# Mutating a minibinder against the molybdopterin synthase catalytic subunit

The target, the vertebrate molybdopterin synthase catalytic subunit: MAEDGGSYLDLIKLTTDKLSIDTVSDSVTCSSCGAVSLFLGTTRDHFEGKTVVQLEYEAYVPMAESELRKICADIRATWPTVRHICIHHRLGVVPITETSVIIAVSSPHRHDSLEAVKYCIDTLKATVPIWKKEIYESEEPCWKENKECKWAESRLKSKAS

The starting minibinder, 63 residues long: QSRYEMLLEAREILQKQSSEDAKEHLKYVERIIRKYDRGEEGELGLNYTHIQVILDYAIMLAQ

Backbone model:
């Protein structure tokens, strides 16, 4: 019989709601831990040279949760001092600069929680099937002789053939 | 086995199941297949490992 009755929480949530850093951070705080390590995945306005307007995320939640629990199990096998793990991932539309994923890990000392957070986000991106659609700014490269475009523009688009 | 072939296998497995989880997973798989059929799979951001996970989950639901 195991004698360690202490709690070791794996707190996983996929949600369309806006993510809360305070909620995630507070969920992993414990008195025996001197470290909480966090990762925030935020929406950048550029990806591979294109301007991103927003991201949209979709997953089959039970499958995604199952994979996230496996990641938590791997973390605990690799870094036994880790106490609590919290992973929140947003689904649906995530606007520019908003957070798509927050990971928090607590441990007595910082080394293990830092390592675990890095492993978590890397493995999540590599293995958890969350459908990501990037919505880019229109492919109109009219950069921007926007004033000039009016008088020269598309009058000749009829040559389209 | 290509990613598309893995998705077709997942669909075949799931079509034989009656659980609610299998029906919902099937809907997800079918949406992905439609993206492949339209040549739009590049929009998904799903690599080979992701598709393997999708298939493995279908296999698990069947047993």
């Amino acid at each position: 019989m195991a004698e360690d009755g202490g709690s070791y929480l794996d707190l996983i949530k996929l949600t369309t709601d806006k993510l809360s850093i305070d909620t995630v951070s507070d969920s992993v705080t414990c008195s025996s831990c001197g470290a909480v390590s966090l990762f925030l995945g935020t929406t950048r306005d550029h990806f591979e040279g294109k301007t991103v307007v927003q991201l949209e995320y979709e997953a089959y939640v039970p499958m995604a949760e199952s994979e996230l629990r496996k990641i938590c199990a791997d973390i605990r096998a690799t870094w036994p001092t880790v106490r609590h793990i919290c992973i929140h991932h947003r689904l649906g539309v995530v606007p520019i600069t908003e957070t798509s994923v927050i990971i928090a890990v607590s441990s007595p000392h910082r080394h293990d929680s830092l390592e675990a957070v890095k492993y978590c986000i890397d493995t999540l991106k590599a293995t958890v099937p969350i459908w990501k659609k990037e919505i880019y700014e229109s492919e109109e490269p009219c950069w921007k002789e926007n004033k000039e475009c009016k008088w020269a523009e598309s009058r000749l688009k009829s040559k389209a053939s | 086995q290509s990613r598309y072939e893995m998705l077709l296998e997942a669909r075949e497995i799931l079509q034989k199941q009656s659980s609610e989880d299998a029906k919902e997973h099937l809907k997800y798989v079918e949406r992905i297949i439609r993206k492949y059929d339209r040549g739009e799979e590049g929009e998904l951001g799903l690599n080979y490992t992701h598709i393997q996970v999708i298939l493995d989950y279908a296999i698990m639901l069947a047993q």

The site joins two stretches of the target. One presents Y60, P62 and M63 between the acidic E58 and E67. The other runs from K125 to K132, offering exposed backbone and the rings of P129 and W131. The binder meets them mainly with helices 2 and 4 and the loop before helix 4.

All structures and effects on binding described here are computed predictions, not laboratory measurements. Each variant is built on the current lead and compared with it, beginning with the starting design.

## H25R and Y57F

Q: Binder H25 and Y57 both rest on target Y60 and M63, and Y57 also reaches P62. What do H25R and Y57F do?

A: The variant ranks far worse, with no reliable binding pose. A charge beside nonpolar groups or the missing hydroxyl could be responsible.

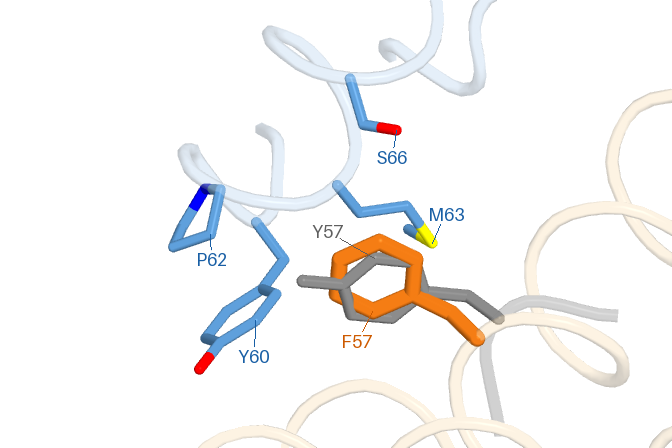
Y57F, with the old side chain in gray, the new one in orange, and target Y60, P62, M63 and S66 in blue. Throughout, dashed lines are the polar contacts of just the one model drawn; the text goes by what most predictions agree on, which may be fewer bonds.

## I54W

Q: Binder I54, in helix 4, sits against target M63 and P129. How does tryptophan fare here?

A: The modelled interaction gets much weaker. W54 touches target Y60, M63 and W131, but the binder shifts and its D21 loses a backbone hydrogen bond to Y60. The ring is probably too bulky for the original fit.

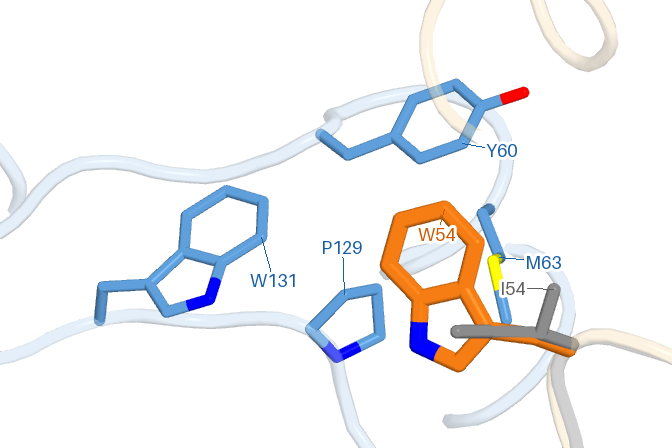
I54W near target Y60, M63, P129 and W131, with the old binder laid onto the new pose.

## D21M and E24V

Q: In helix 2, binder D21 makes a backbone hydrogen bond with target Y60, and E24 leans on the same residue. What if they become methionine and valine?

A: This pair ranks far worse. Both contacts persist, so they do not explain the drop.

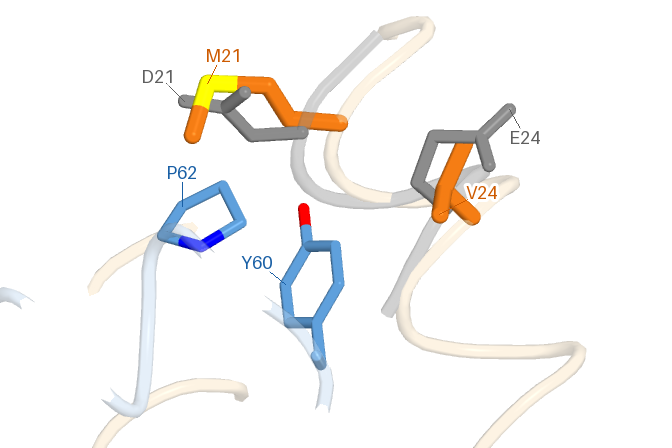
D21M and E24V beside target Y60 and P62.

## V53M and Y57W

Q: Binder V53 touches target M63, E67 and P129, while Y57, a turn along helix 4, covers Y60, P62 and M63. What happens when both grow?

A: The modelled interaction weakens sharply, and no dependable pose emerges. Crowding around target M63 is plausible, from either mutation.

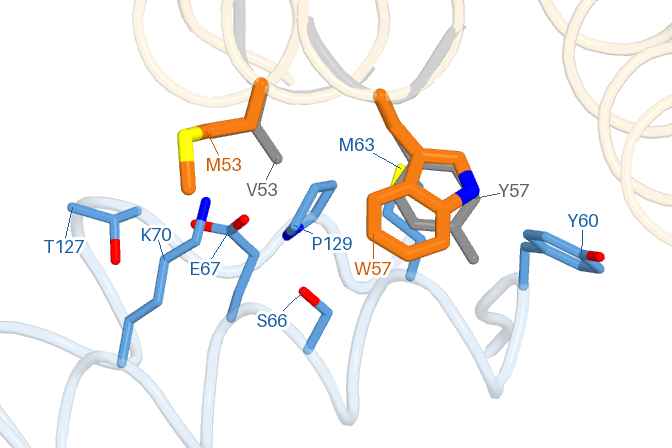
V53M and Y57W laid onto the earlier pose, near target Y60, M63, E67 and P129.

## H50L and Y57L

Q: Binder H50 lies along target A126 to P129 and hydrogen-bonds to the backbone of K125 and V128. Binder Y57 covers target Y60, P62 and M63. What does leucine do at both positions?

A: It ranks far worse, leaving the pose uncertain. Leucine's side chain cannot form hydrogen bonds, though losing the ring at 57 may matter as much.

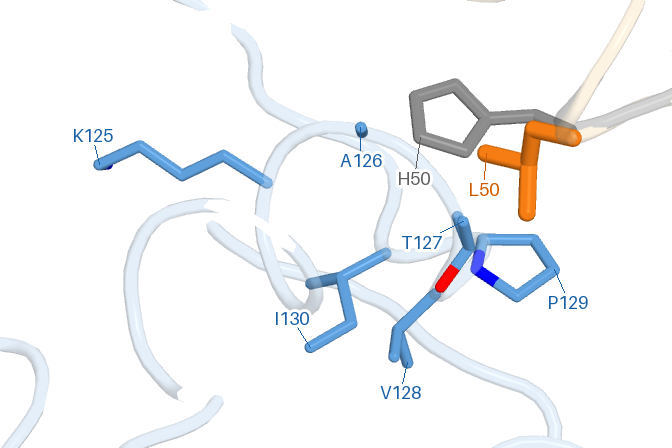
H50L laid onto the earlier pose, beside target K125 to I130.

## D21F

Q: Binder D21 meets target Y60 through a backbone hydrogen bond. What follows from phenylalanine here?

A: A much weaker modelled interaction follows. With no trustworthy pose, there are no contacts to show why.

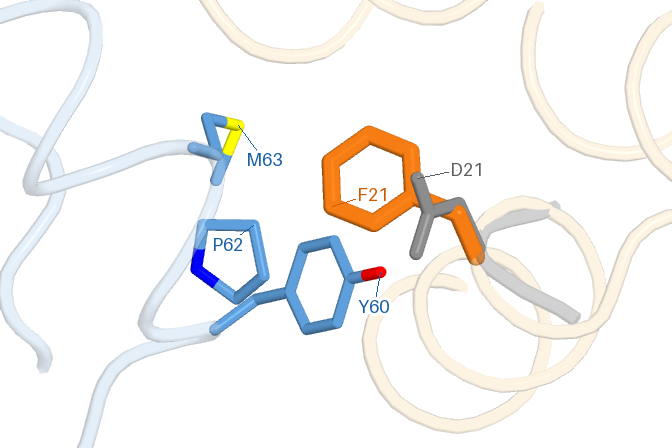
D21F laid onto the earlier pose, near target Y60, P62 and M63.

## K35Y

Q: Binder K35, in helix 2, lies against target W131. How does tyrosine compare?

A: It ranks better, and K35Y joins the current lead. Y35 also touches W131, and an aromatic ring may suit that flat indole better than a flexible, charged chain does.

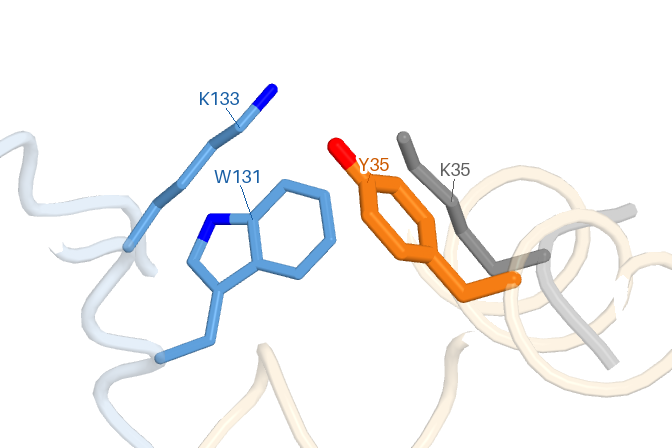
K35Y beside target W131 and K133.

## H50Q

Q: Binder H50 now hydrogen-bonds to the backbone of target K125, A126 and V128, while lying along A126 to P129. What does glutamine change?

A: The ranking hardly moves, so H50 stays. Q50 keeps the bond to V128 and the packing from T127 to P129, which may be enough for a polar substitute.

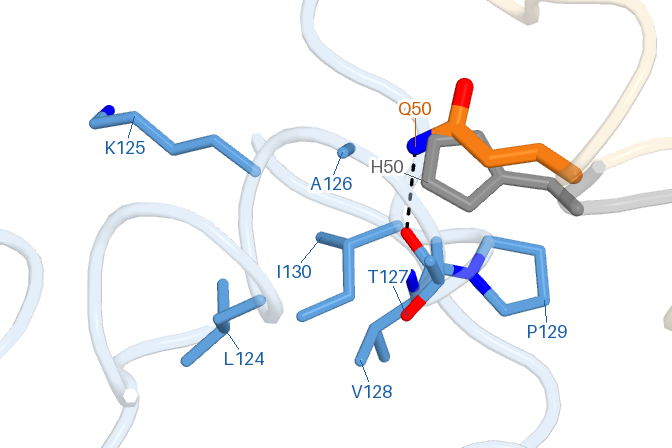
H50Q beside target L124 to I130.

## V53Y

Q: Binder V53 nestles among target M63, E67 and P129. What happens with tyrosine?

A: The variant ranks far worse and cannot be placed with confidence. A space that suits valine probably cannot hold a large ring.

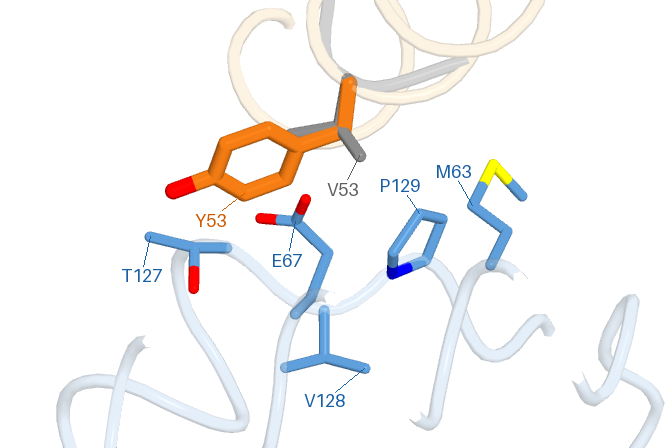
V53Y laid onto the earlier pose, near target M63, E67 and P129.

## Y28W and G45N

Q: Binder Y28 contacts target A59, Y60 and M63 and hydrogen-bonds to the backbone of P129. Binder G45, in a loop, grazes target K132. What do tryptophan and asparagine bring?

A: The modelled interaction gets stronger, and both mutations are carried forward. W28 spreads across target E58, A59, Y60 and W131 without the hydrogen bond. N45 still only grazes K132, and binder H50 stops packing against target A126. The broader ring may help, or asparagine may restrain the loop; the pair cannot tell us which.

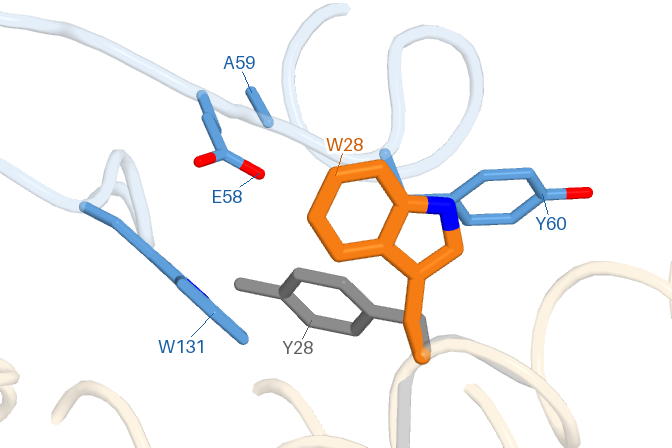
Y28W near target E58, A59, Y60 and W131, with the old binder laid onto the new pose.

## D21F and E41Q

Q: Binder D21 now hydrogen-bonds to target Y60 beyond its backbone link, while E41, in helix 3, has no lasting target contact. How do D21F and E41Q fare?

A: They rank about the same, and neither is kept. F21 retains the backbone bond and touches target P62. Since D21F alone was so costly earlier, its effect seems to depend on the surrounding sequence.

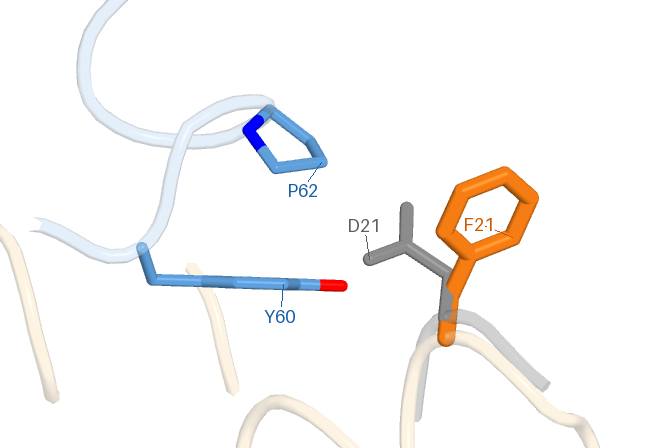
D21F beside target Y60 and P62.

## W28K and I32V

Q: Binder W28 spans target E58, A59, Y60 and W131, and binder I32 also meets W131. What if they become lysine and valine?

A: The ranking is far worse, with no convincing pose. Both mutations remove nonpolar surface, which probably leaves W131 poorly covered.

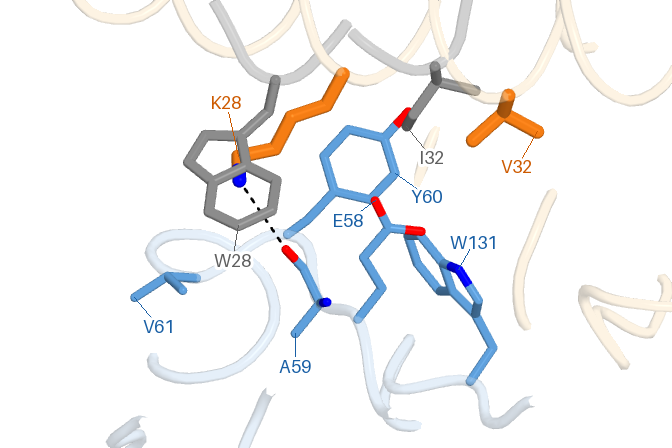
W28K and I32V near target E58 to V61 and W131.

## S2T and G39W

Q: Binder S2 and G39 sit in loops, neither in steady contact with the target. What do threonine and tryptophan do there?

A: The modelled interaction is essentially unchanged, and the current lead stands. W39 just brushes target R155. Binder W28 gains contact with target M63 and P129, and Y35 with W131, so extra contacts need not improve a ranking.

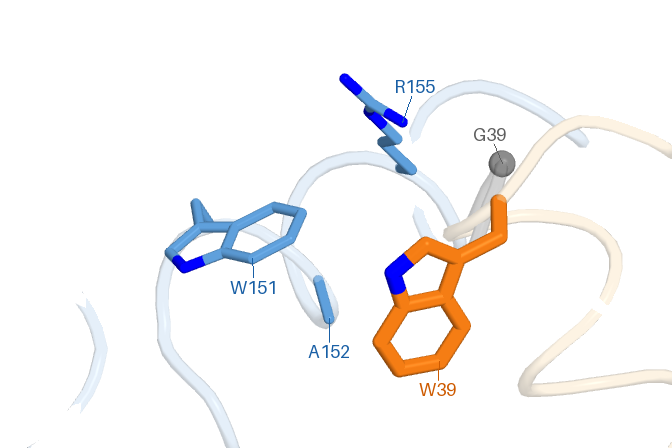
G39W near target W151, A152 and R155, with the old binder laid onto the new pose.

## V53T

Q: Binder V53 touches target M63, E67 and P129. What about threonine, similar in shape but polar?

A: It ranks worse. T53 keeps E67 and P129 but loses M63, suggesting that the methionine prefers a methyl group to a hydroxyl as its neighbour.

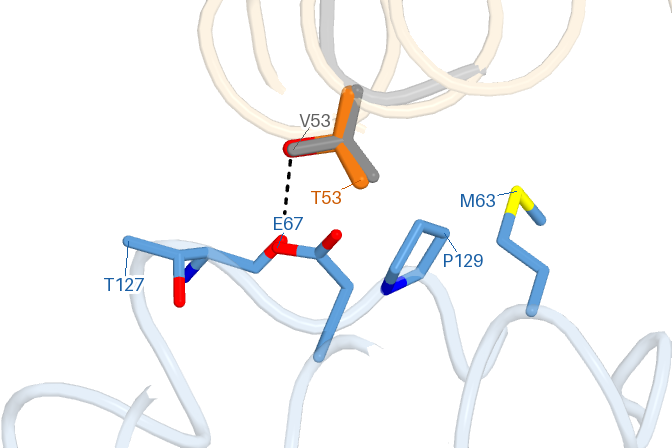
V53T among target M63, E67, T127 and P129.

## H25Y and E41L

Q: Binder H25 rests on target Y60 and M63, and E41 has no steady partner on the target. What comes of tyrosine and leucine?

A: The ranking holds level, and neither is adopted. Y25 keeps the same partners, while binder W28 trades target E58 for M63. Target Y60 loses a hydrogen bond from binder D21 and contact with E24, so gains and losses may cancel.

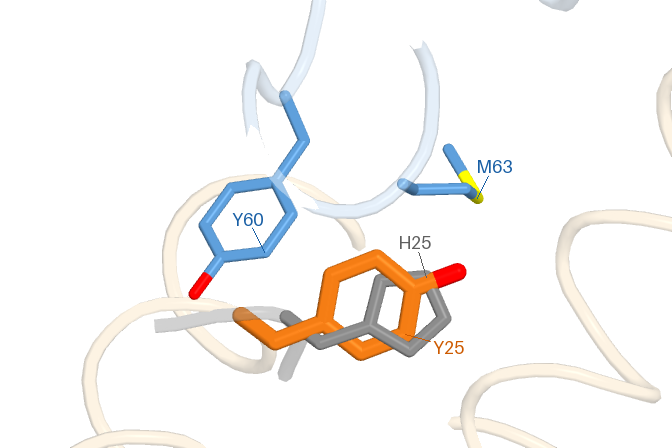
H25Y beside target Y60 and M63.

## G39Y and Y57T

Q: Binder G39 makes no lasting target contact, whereas Y57 lies on target Y60 and M63. How do G39Y and Y57T turn out?

A: The modelled interaction becomes far weaker, and the pose is unresolved. Because position 39 accepted tryptophan earlier, the lost ring at 57 is the likelier cause, though it is not isolated.

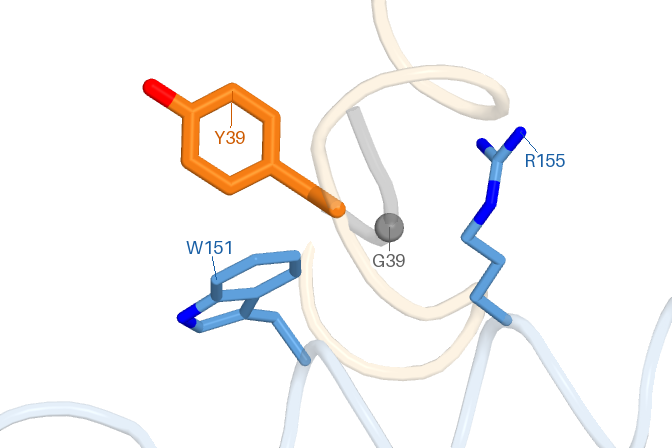
G39Y laid onto the earlier pose, near target W151 and R155.

## G39S and L44R

Q: Binder L44, in helix 3, presses on target W131, while G39 has no steady target contact. What happens with G39S and L44R?

A: This variant ranks worse. The pose shifts, with R44 meeting target F47 instead of W131. Binder Y35 and N45 pick up W131, and N45 also meets target K132, but these apparently do not make up for the leucine.

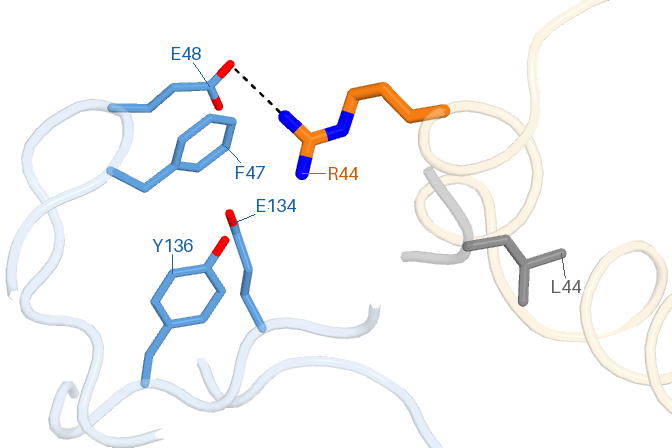
L44R near target F47, E48, E134 and Y136, with the old binder laid onto the new pose.

## H50D

Q: Binder H50 bonds to the backbone of target K125 and V128 and lies along T127 to P129. How does aspartate compare?

A: It ranks far worse, with no reliable pose. Histidine and glutamine can donate hydrogen bonds to backbone carbonyls, whereas negatively charged aspartate cannot, which probably explains the difference.

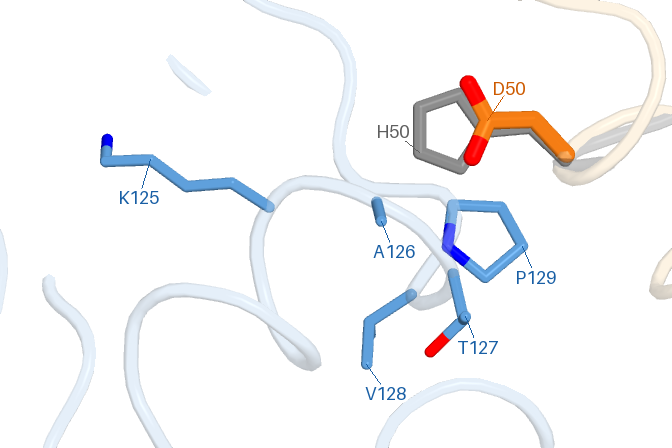
H50D laid onto the earlier pose, beside target K125 to P129.

## H25F and W28Y

Q: Binder H25 touches target Y60 and M63, and W28 covers E58, A59, Y60 and W131. What if 25 becomes phenylalanine and 28 returns to tyrosine?

A: The modelled interaction strengthens, making this the current lead. F25 contacts target Y60 and M63, and Y28 contacts both plus W131. Binder Y35 regains target W131 and H50 regains A126, while D21 loses a hydrogen bond to Y60. A nonpolar ring at 25 may suit this patch, but neither mutation can be credited alone.

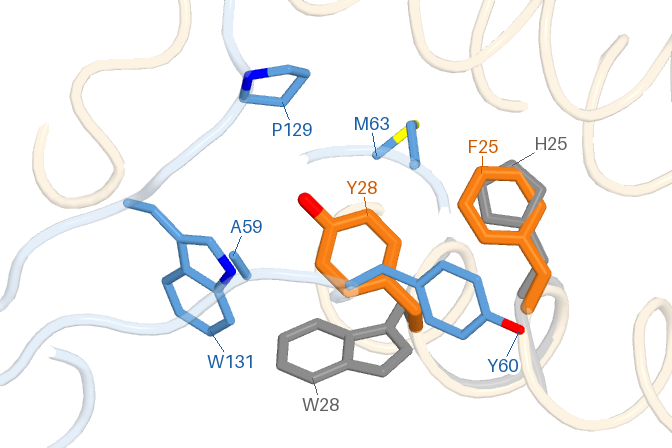
H25F and W28Y near target Y60, M63, P129 and W131, with the old binder laid onto the new pose.

## The resulting design

The best design overall carries H25F, K35Y and G45N: QSRYEMLLEAREILQKQSSEDAKEFLKYVERIIRYYDRGEEGELNLNYTHIQVILDYAIMLAQ

It ranks far better than the start, and its interface is predicted with confidence.

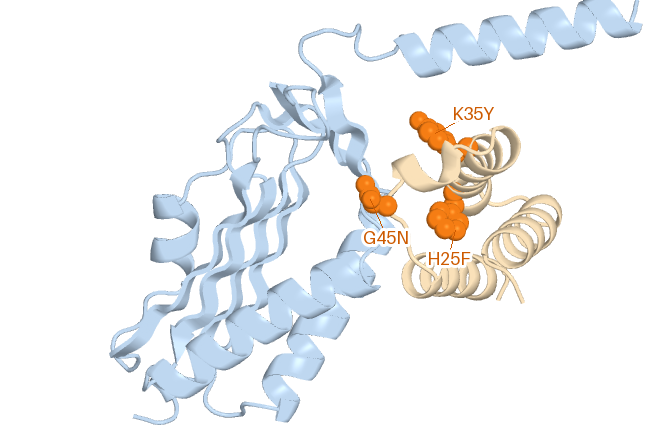
The final complex, with the target in pale blue, the binder in pale orange and side chains that differ from the start as orange spheres.

## What this target wants from a binder

The predictions favor aromatic side chains at binder positions 25, 28 and 57, around target Y60 and M63. Tyrosine is the safest choice at 57: every variant replacing it ranks far worse, although each also carries another mutation. Around target W131, they favor tyrosine at 35 and leucine at 44. Binder L46 and R31 also cover W131, with R31 forming a salt bridge to target E58, but neither is varied here.

In helix 4, the predictions favor a hydrogen-bond donor at 50, histidine or glutamine, facing the target backbone near V128. They also favor compact nonpolar residues, valine at 53 and isoleucine at 54, against target M63 and P129.

They argue against large rings at 53 or 54, a hydroxyl at 53 and an acid at 50. Positive charges at 25, 28 and 44 also look unfavorable, on the less certain evidence of paired mutations.